# Mutating a minibinder against a GyrI-like protein

The target, a betaproteobacterial GyrI-like domain-containing protein: MQAKLEAKVLNLPPVNIAYQRYIGPYGPGIGKFWNDTFMPWCVANHVERHATFGIAHDDPHQTDPEKCRYDAGVEVAGDFKAIEPTYLTTLPGGRYAVAEFAGTATEIGAAWTTLFREWLPANGWQVDNRPCFERYLPDTKFDAKTGAFECELCISVRPL

The starting 63-residue minibinder: MIKYYTFTFRLPLKGEWRDVIVDVEFDEDEDELVSLEVSDSDVTNKYLIFIARYIYFYLQENK

In silico complex, binder last:
């Protein structure tokens, strides 16, 4: 029995983020990048308590794994200053399908698949050309006994 | 089959770099973390999420 996935289409505001880019296979390298590089940068810059964003730009079934792009990002004020390897951008506002995910690392891939392949078309939506991302709120939850966590799965959408 | 693994991470916590030990039970038949224990209670939930996701993929690739 598949987990029930409930989503809403919301009009989100634009968000200013500071981000660093990982290039390579989507696998343990992304978690290592967060742990060894991006979260330490956030702590050093006193932004670790802000919302964070995981942004996969490429489909590994269509892009050479060594060339896949992933951005780890954190919300910052509009006057924030950054230097290499950190860059600034604005995630566009507009319509997003937003699903509240709660589960483990073994379950989040299926949740994304269900949202893309089943929920969107069943509800009259298609993906548009703005980013899709995992959003982690400042008060996100983690269960150390099971490894279960919460985040928001956000897909930029337009009507079918 | 459930197997036990230990990982060590170097993390910036409360103004200092600390070695954090993470002990896991991993079900190799189901590719699931069964339990995760962390040696330092100052590790934040966001850190723990990405530690757990790293461990999951690492063990899935290396079992």
């Amino acid at each position: 029995m598949q987990a029930k996935l409930e989503a809403k289409v919301l009009n989100l505001p634009p968000v200013n983020i500071a981000y660093q880019r990982y290039i390579g296979p989507y696998g343990p390298g992304i978690g290592k990048f967060w742990n060894d590089t991006f979260m330490p940068w956030c702590v050093a810059n006193h932004v670790e308590r802000h919302a964070t964003f995981g942004i996969a730009h490429d489909d590994p079934h269509q892009t050479d794994p060594e060339k896949c792009r992933y951005d780890a990002g954190v919300e910052v004020a509009g006057d924030f200053k950054a230097i290499e390897p950190t860059y600034l951008t604005t995630l566009p506002g507009g319509r997003y399908a937003v699903a509240e995910f709660a589960g483990t690392a073994t379950e989040i891939g299926a949740a994304w698949t269900t949202l893309f392949r089943e929920w969107l078309p069943a509800n009259g939506w298609q993906v548009d050309n703005r980013p899709c991302f995992e959003r982690y709120l400042p008060d996100t939850k983690f269960d150390a006994k099971t490894g279960a966590f919460e985040c928001e799965l956000c897909i930029s959408v337009r009507p079918l | 089959m459930i197997k036990y693994y230990t990982f060590t991470f170097r993390l910036p916590l409360k103004g200092e770099w600390r070695d954090v030990i993470v002990d896991v039970e991993f079900d190799e038949d189901e590719d699931e973390l069964v339990s995760l224990e962390v040696s330092d209670s100052d590790v934040t939930n966001k850190y723990l999420i990405f530690i757990a996701r790293y461990i999951y993929f690492y063990l899935q690739e290396n079992k």

The binder lays its helix across a largely aromatic site formed by the target's Trp34, Tyr136, Phe142 and Phe149, while its strands touch the edges. All structures and effects on binding here are computed predictions, not measurements.

Each variant mutates the reference, the best binder so far. Mutated residues are the binder's, and the partners they contact are the target's.

## Isoleucine 49 to tryptophan, tyrosine 54 to glutamine

In the helix, Ile49 rests against Tyr136, Phe142 and Phe149, and Tyr54 against Pro28, Gly31 and Lys32. What follows from replacing both?

Predicted binding is far weaker, and the binder finds no reliable placement. Tryptophan may crowd the aromatic cluster, or glutamine may cover less surface than a ring.

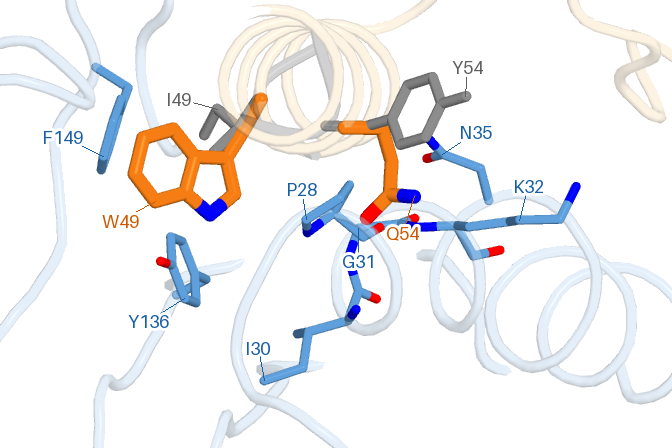
Isoleucine 49 to tryptophan and tyrosine 54 to glutamine, overlaid on the reference pose near target Tyr136 and Pro28 (old side chains gray, new orange, target blue). Here and below, any dashes link polar atoms that lie close in one sampled model; the discussion ignores those that don't recur across predictions.

## Leucine 36 to aspartate, lysine 46 to leucine

Leu36, in the third strand, contacts Phe142 and shares a backbone hydrogen bond with Ala144. Lys46, in the helix, touches Tyr136 and Pro138 and hydrogen-bonds to His50's backbone. How does this pair fare?

It scores far below the reference. Leu46 meets Met39, Thr52 and Tyr136, but Asp36 only grazes its partners. A charge beside Phe142 may be costly, though neither mutation is isolated.

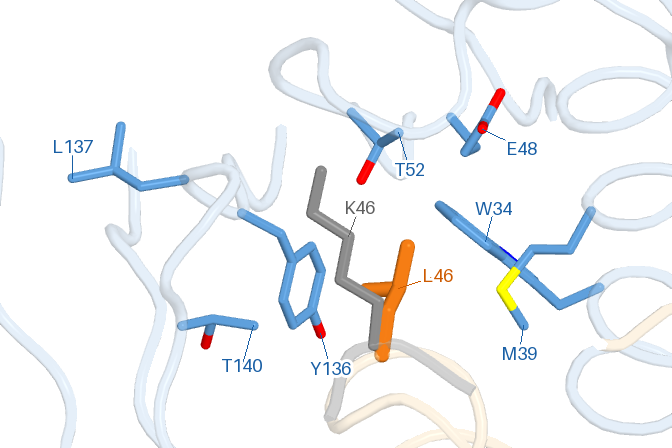
Lysine 46 to leucine, near target Met39, Thr52 and Tyr136.

## Aspartate 31 to histidine, leucine 36 to serine

Asp31 only brushes Thr106, while Leu36 leans on Phe142. What do histidine and serine do here?

The variant is expected to be a weaker binder. His31 stays marginal, and Ser36 hydrogen-bonds to Ala144's backbone but leaves Phe142. That lost nonpolar contact may be responsible.

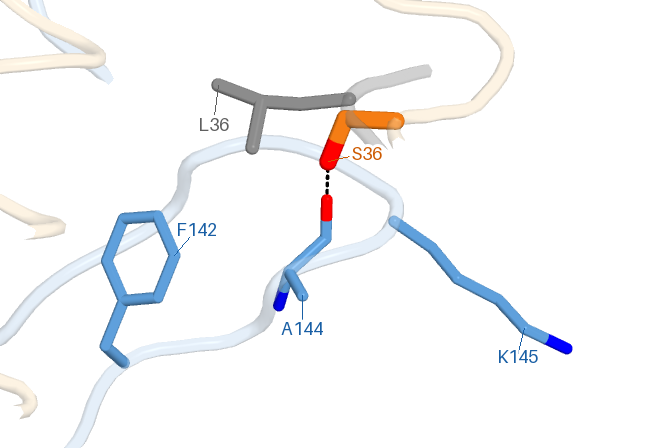
Leucine 36 to serine, near target Phe142 and Ala144.

## Isoleucine 49 to methionine, phenylalanine 50 to leucine

Beside Ile49, Phe50 sits against Trp34 and Tyr136, its backbone hydrogen-bonded to Asn35. Are other hydrophobic residues equivalent?

The pair is predicted to be very harmful. Met49 keeps isoleucine's partners, whereas Leu50 touches Trp34 and Met39 but loses Tyr136 and the hydrogen bond. Position 50 may need a large ring.

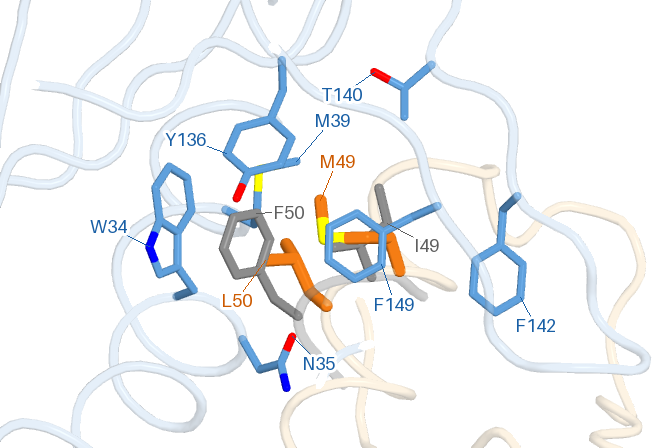
Isoleucine 49 to methionine and phenylalanine 50 to leucine, near target Trp34, Tyr136 and Phe149.

## Lysine 46 to asparagine

Lys46 spans Tyr136, Pro138 and the backbone of His50. How does a shorter, neutral side chain compare?

Predicted binding is much weaker. Asn46 skims many residues without settling against any, suggesting that this spot needs nonpolar surface, which lysine's long stem supplies.

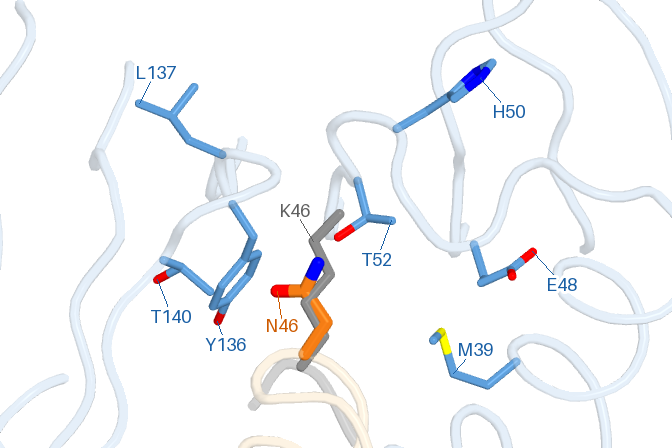
Lysine 46 to asparagine, near target His50 and Tyr136.

## Leucine 36 to tyrosine, leucine 48 to tyrosine

Both leucines touch Phe142, one from the strand and one from the helix. What happens with two rings there?

The variant scores far below the reference and has no dependable docked arrangement. Together, the tyrosines may overfill the space around Phe142.

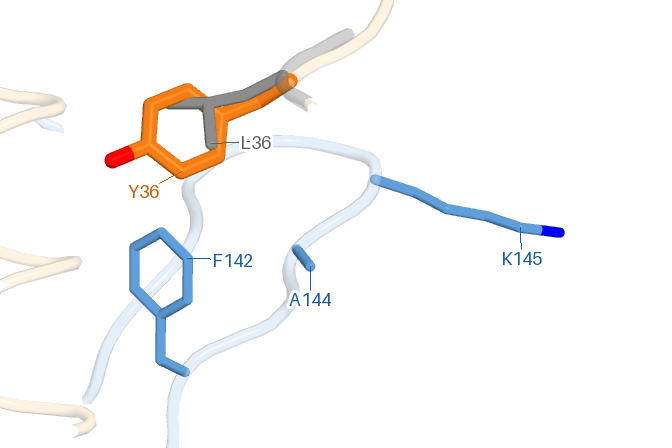
Leucine 36 to tyrosine, near target Phe142 and Ala144.

## Glutamate 32 to arginine

Glu32, in the third strand, lies against Thr106. Does reversing its charge matter?

The mutation is predicted to be harmless, with no real gain, so the reference stays. Arg32 makes no lasting target contact, implying that the original one contributes little.

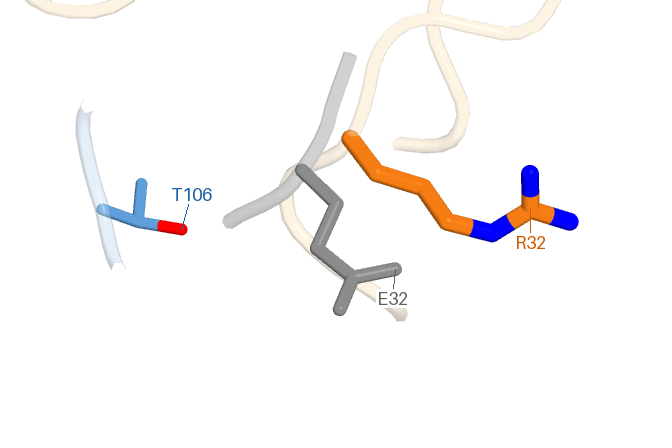
Glutamate 32 to arginine, near target Thr106.

## Phenylalanine 50 to tryptophan

Phe50 contacts Trp34, Tyr136 and Asn35. What does a larger ring system do?

This mutation is predicted to be helpful, and the variant becomes the reference. Trp50 keeps the same partners and backbone hydrogen bond, so its broader face probably fills the space better.

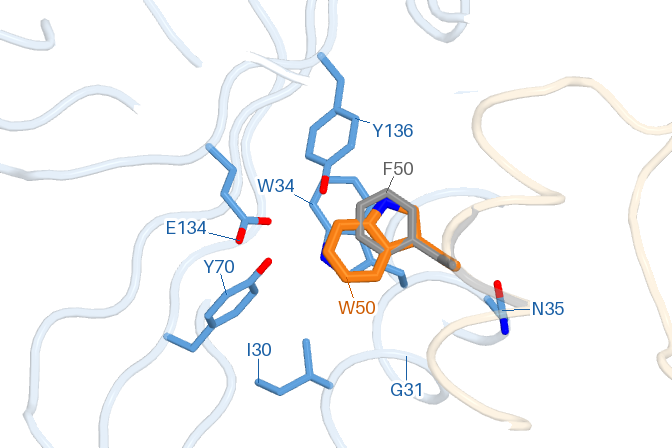
Phenylalanine 50 to tryptophan, near target Trp34 and Tyr136.

## Leucine 11 to serine, isoleucine 51 to asparagine

Leu11, in the first strand, and Ile51, in the helix, both just reach Asn35. How do polar replacements fare?

The variant is expected to be a much weaker binder. Ser11 loses touch, and Asn51 hydrogen-bonds to Asn35 while binder Trp50 loses its own bond there. The original hydrophobic residues may support the binder's fold.

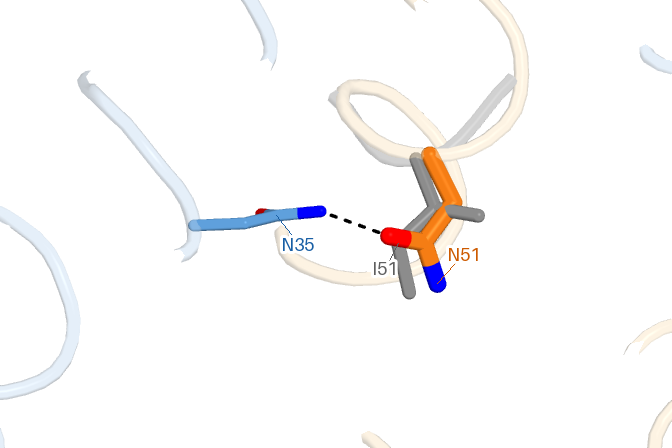
Isoleucine 51 to asparagine, near target Asn35.

## Leucine 33 to tryptophan, leucine 36 to tyrosine

In the third strand, Leu33 grazes Thr146 and Leu36 pairs with Ala144's backbone. What does extra bulk bring?

Predicted binding is weaker. Trp33 gains Thr104 and Thr146, and Tyr36 rests on Phe142 and Ala144 but loses the backbone bond. Strand pairing may matter more than added contact.

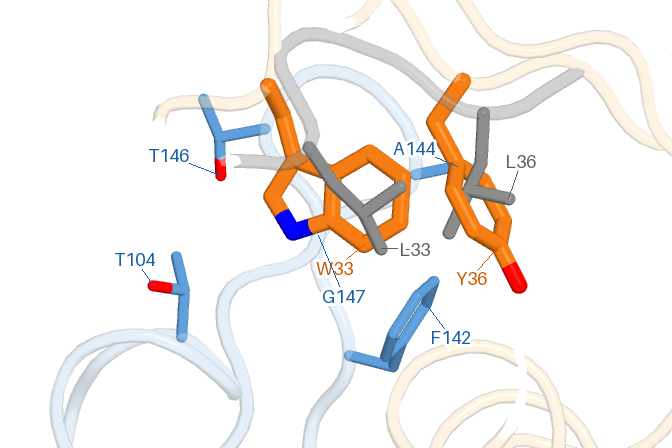
Leucine 33 to tryptophan and leucine 36 to tyrosine, near target Thr146 and Phe142.

## Leucine 11 to arginine, lysine 46 to leucine

Leu11 borders Asn35, and Lys46 now touches Met39 besides Tyr136, Pro138 and His50. What is the effect of changing both?

The variant scores far below the reference. Leu46 again meets Met39, Thr52 and Tyr136, while Arg11 finds no steady partner. Binder Pro12 loses Val43 and Trp17 loses Pro40, hinting that arginine disturbs those strands.

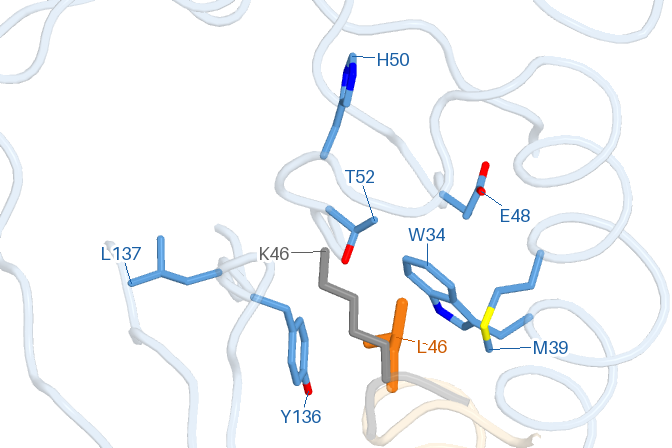
Lysine 46 to leucine, near target Met39, Thr52 and Tyr136.

## Isoleucine 49 to leucine, glutamate 61 to leucine

Ile49 sits among Tyr136, Phe142 and Phe149, and Glu61 touches Pro28 from the helix's end. How do leucines compare?

The pair is predicted to be harmful. Both keep their partners, so their contacts do not explain the drop, although binder Tyr47 loses its hydrogen bond to Asn35's backbone.

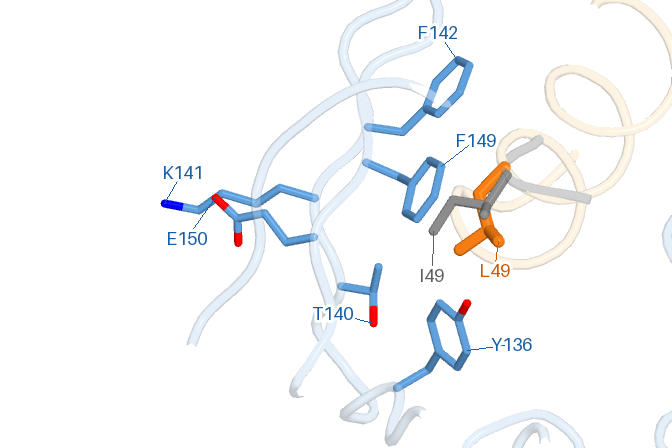
Isoleucine 49 to leucine, near target Tyr136, Phe142 and Phe149.

## Tryptophan 50 to valine, tyrosine 56 to tryptophan

Trp50 contacts Trp34, Tyr136 and Asn35, while Tyr56, further along the helix, covers Ala105 and Thr106. What if one shrinks and the other grows?

A much weaker binder is expected. Trp56 adds a hydrogen bond to Thr106, but Val50 loses Tyr136 and the backbone bond to Asn35, probably leaving a gap.

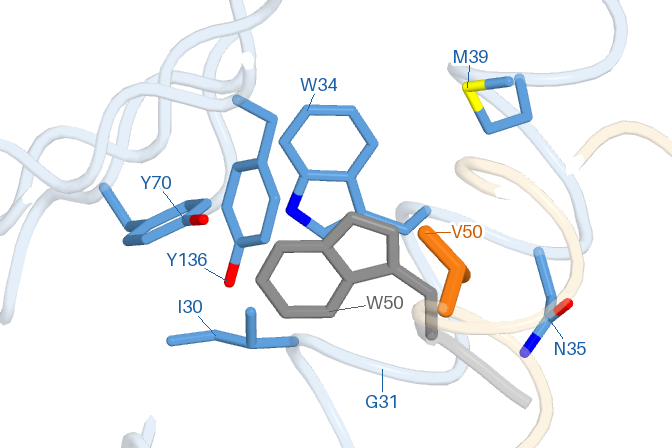
Tryptophan 50 to valine, near target Trp34 and Tyr136.

## Lysine 46 to leucine, tyrosine 54 to phenylalanine

Lys46 touches Met39, His50, Tyr136 and Pro138, and Tyr54 lies over Pro28, Gly31 and Lys32. What comes of removing a charge and a hydroxyl?

Predicted binding is stronger, and both mutations enter the reference. Leu46 nestles against Met39, Thr52 and Tyr136, and Phe54 keeps tyrosine's partners. Both patches plausibly suit nonpolar groups, though the credit cannot be divided. Leu46's earlier losses may therefore reflect its companion mutations.

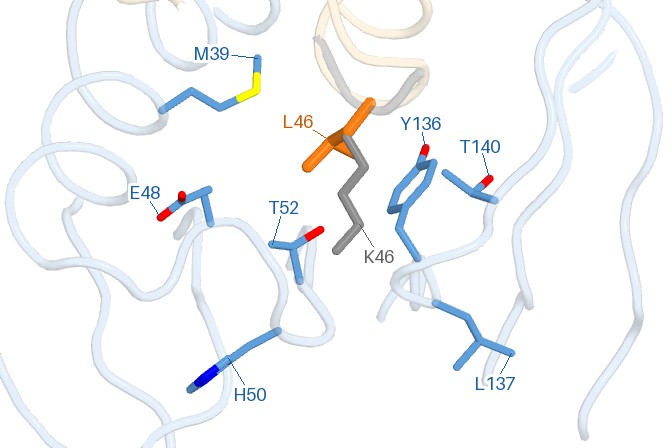
Lysine 46 to leucine, near target Met39, Thr52 and Tyr136.

## Valine 34 to methionine, tryptophan 50 to tyrosine

Val34, in the third strand, skims Lys145 and Thr146. Trp50 now touches Ile30 as well as Trp34, Tyr136 and Asn35. How does this combination score?

It scores far below the reference. Met34 remains peripheral, while Tyr50 keeps Trp34 and Tyr136 but loses Ile30 and the Asn35 bond. Its hydroxyl may fit poorly where phenylalanine and tryptophan are accommodated.

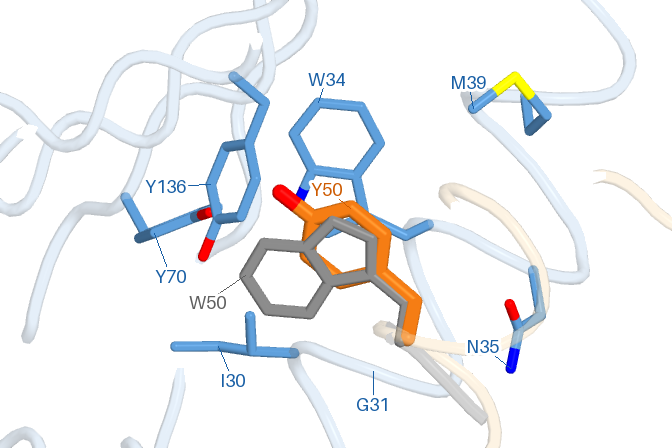
Tryptophan 50 to tyrosine, near target Ile30, Trp34 and Tyr136.

## Serine 35 to leucine, alanine 52 to asparagine

Ser35, in the third strand, brushes Ala144 and Lys145, and Ala52, in the helix, touches Phe142. What do larger side chains do?

The variant is expected to be a stronger binder and becomes the reference. Leu35 contacts Phe142 and Ala144, taking over the backbone bond from binder Leu36, while Asn52 stays against Phe142. The strand may sit better this way, but either mutation could contribute.

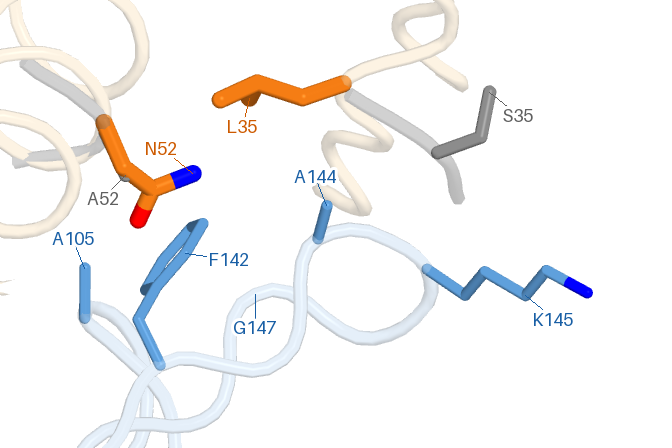
Serine 35 to leucine and alanine 52 to asparagine, near target Phe142 and Ala144.

## The resulting design

The best design carries Leu35, Leu46, Trp50, Asn52 and Phe54. It scores far above the starting binder, and its interface is modelled with confidence.

Its sequence: MIKYYTFTFRLPLKGEWRDVIVDVEFDEDEDELVLLEVSDSDVTNLYLIWINRFIYFYLQENK

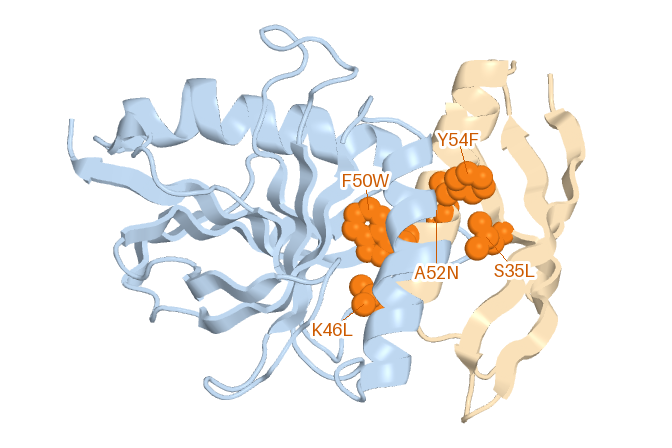
The final complex, with the target pale blue, the binder pale orange and the changed side chains as orange spheres.

## What the target wants

The predictions favor a hydrophobic helix face: tryptophan at binder position 50 against target Trp34 and Tyr136, isoleucine at 49 in the aromatic cluster, leucine at 46 and phenylalanine at 54. Only tryptophan's gain is isolated. They also favor a strand leucine that covers target Phe142 and pairs backbones with Ala144.

Binder Arg53, salt-bridged to target Glu134, and Tyr47, hydrogen-bonded to target Asn35, persist in the best design but are never varied. Position 32 tolerates either charge.

The predictions discourage asparagine at 46 and, with less certainty because the mutations come in pairs, aliphatic residues or tyrosine at 50, replacing Ile49, polar residues at 11 or 36, and extra bulk around target Phe142. New contacts alone do not ensure stronger predicted binding.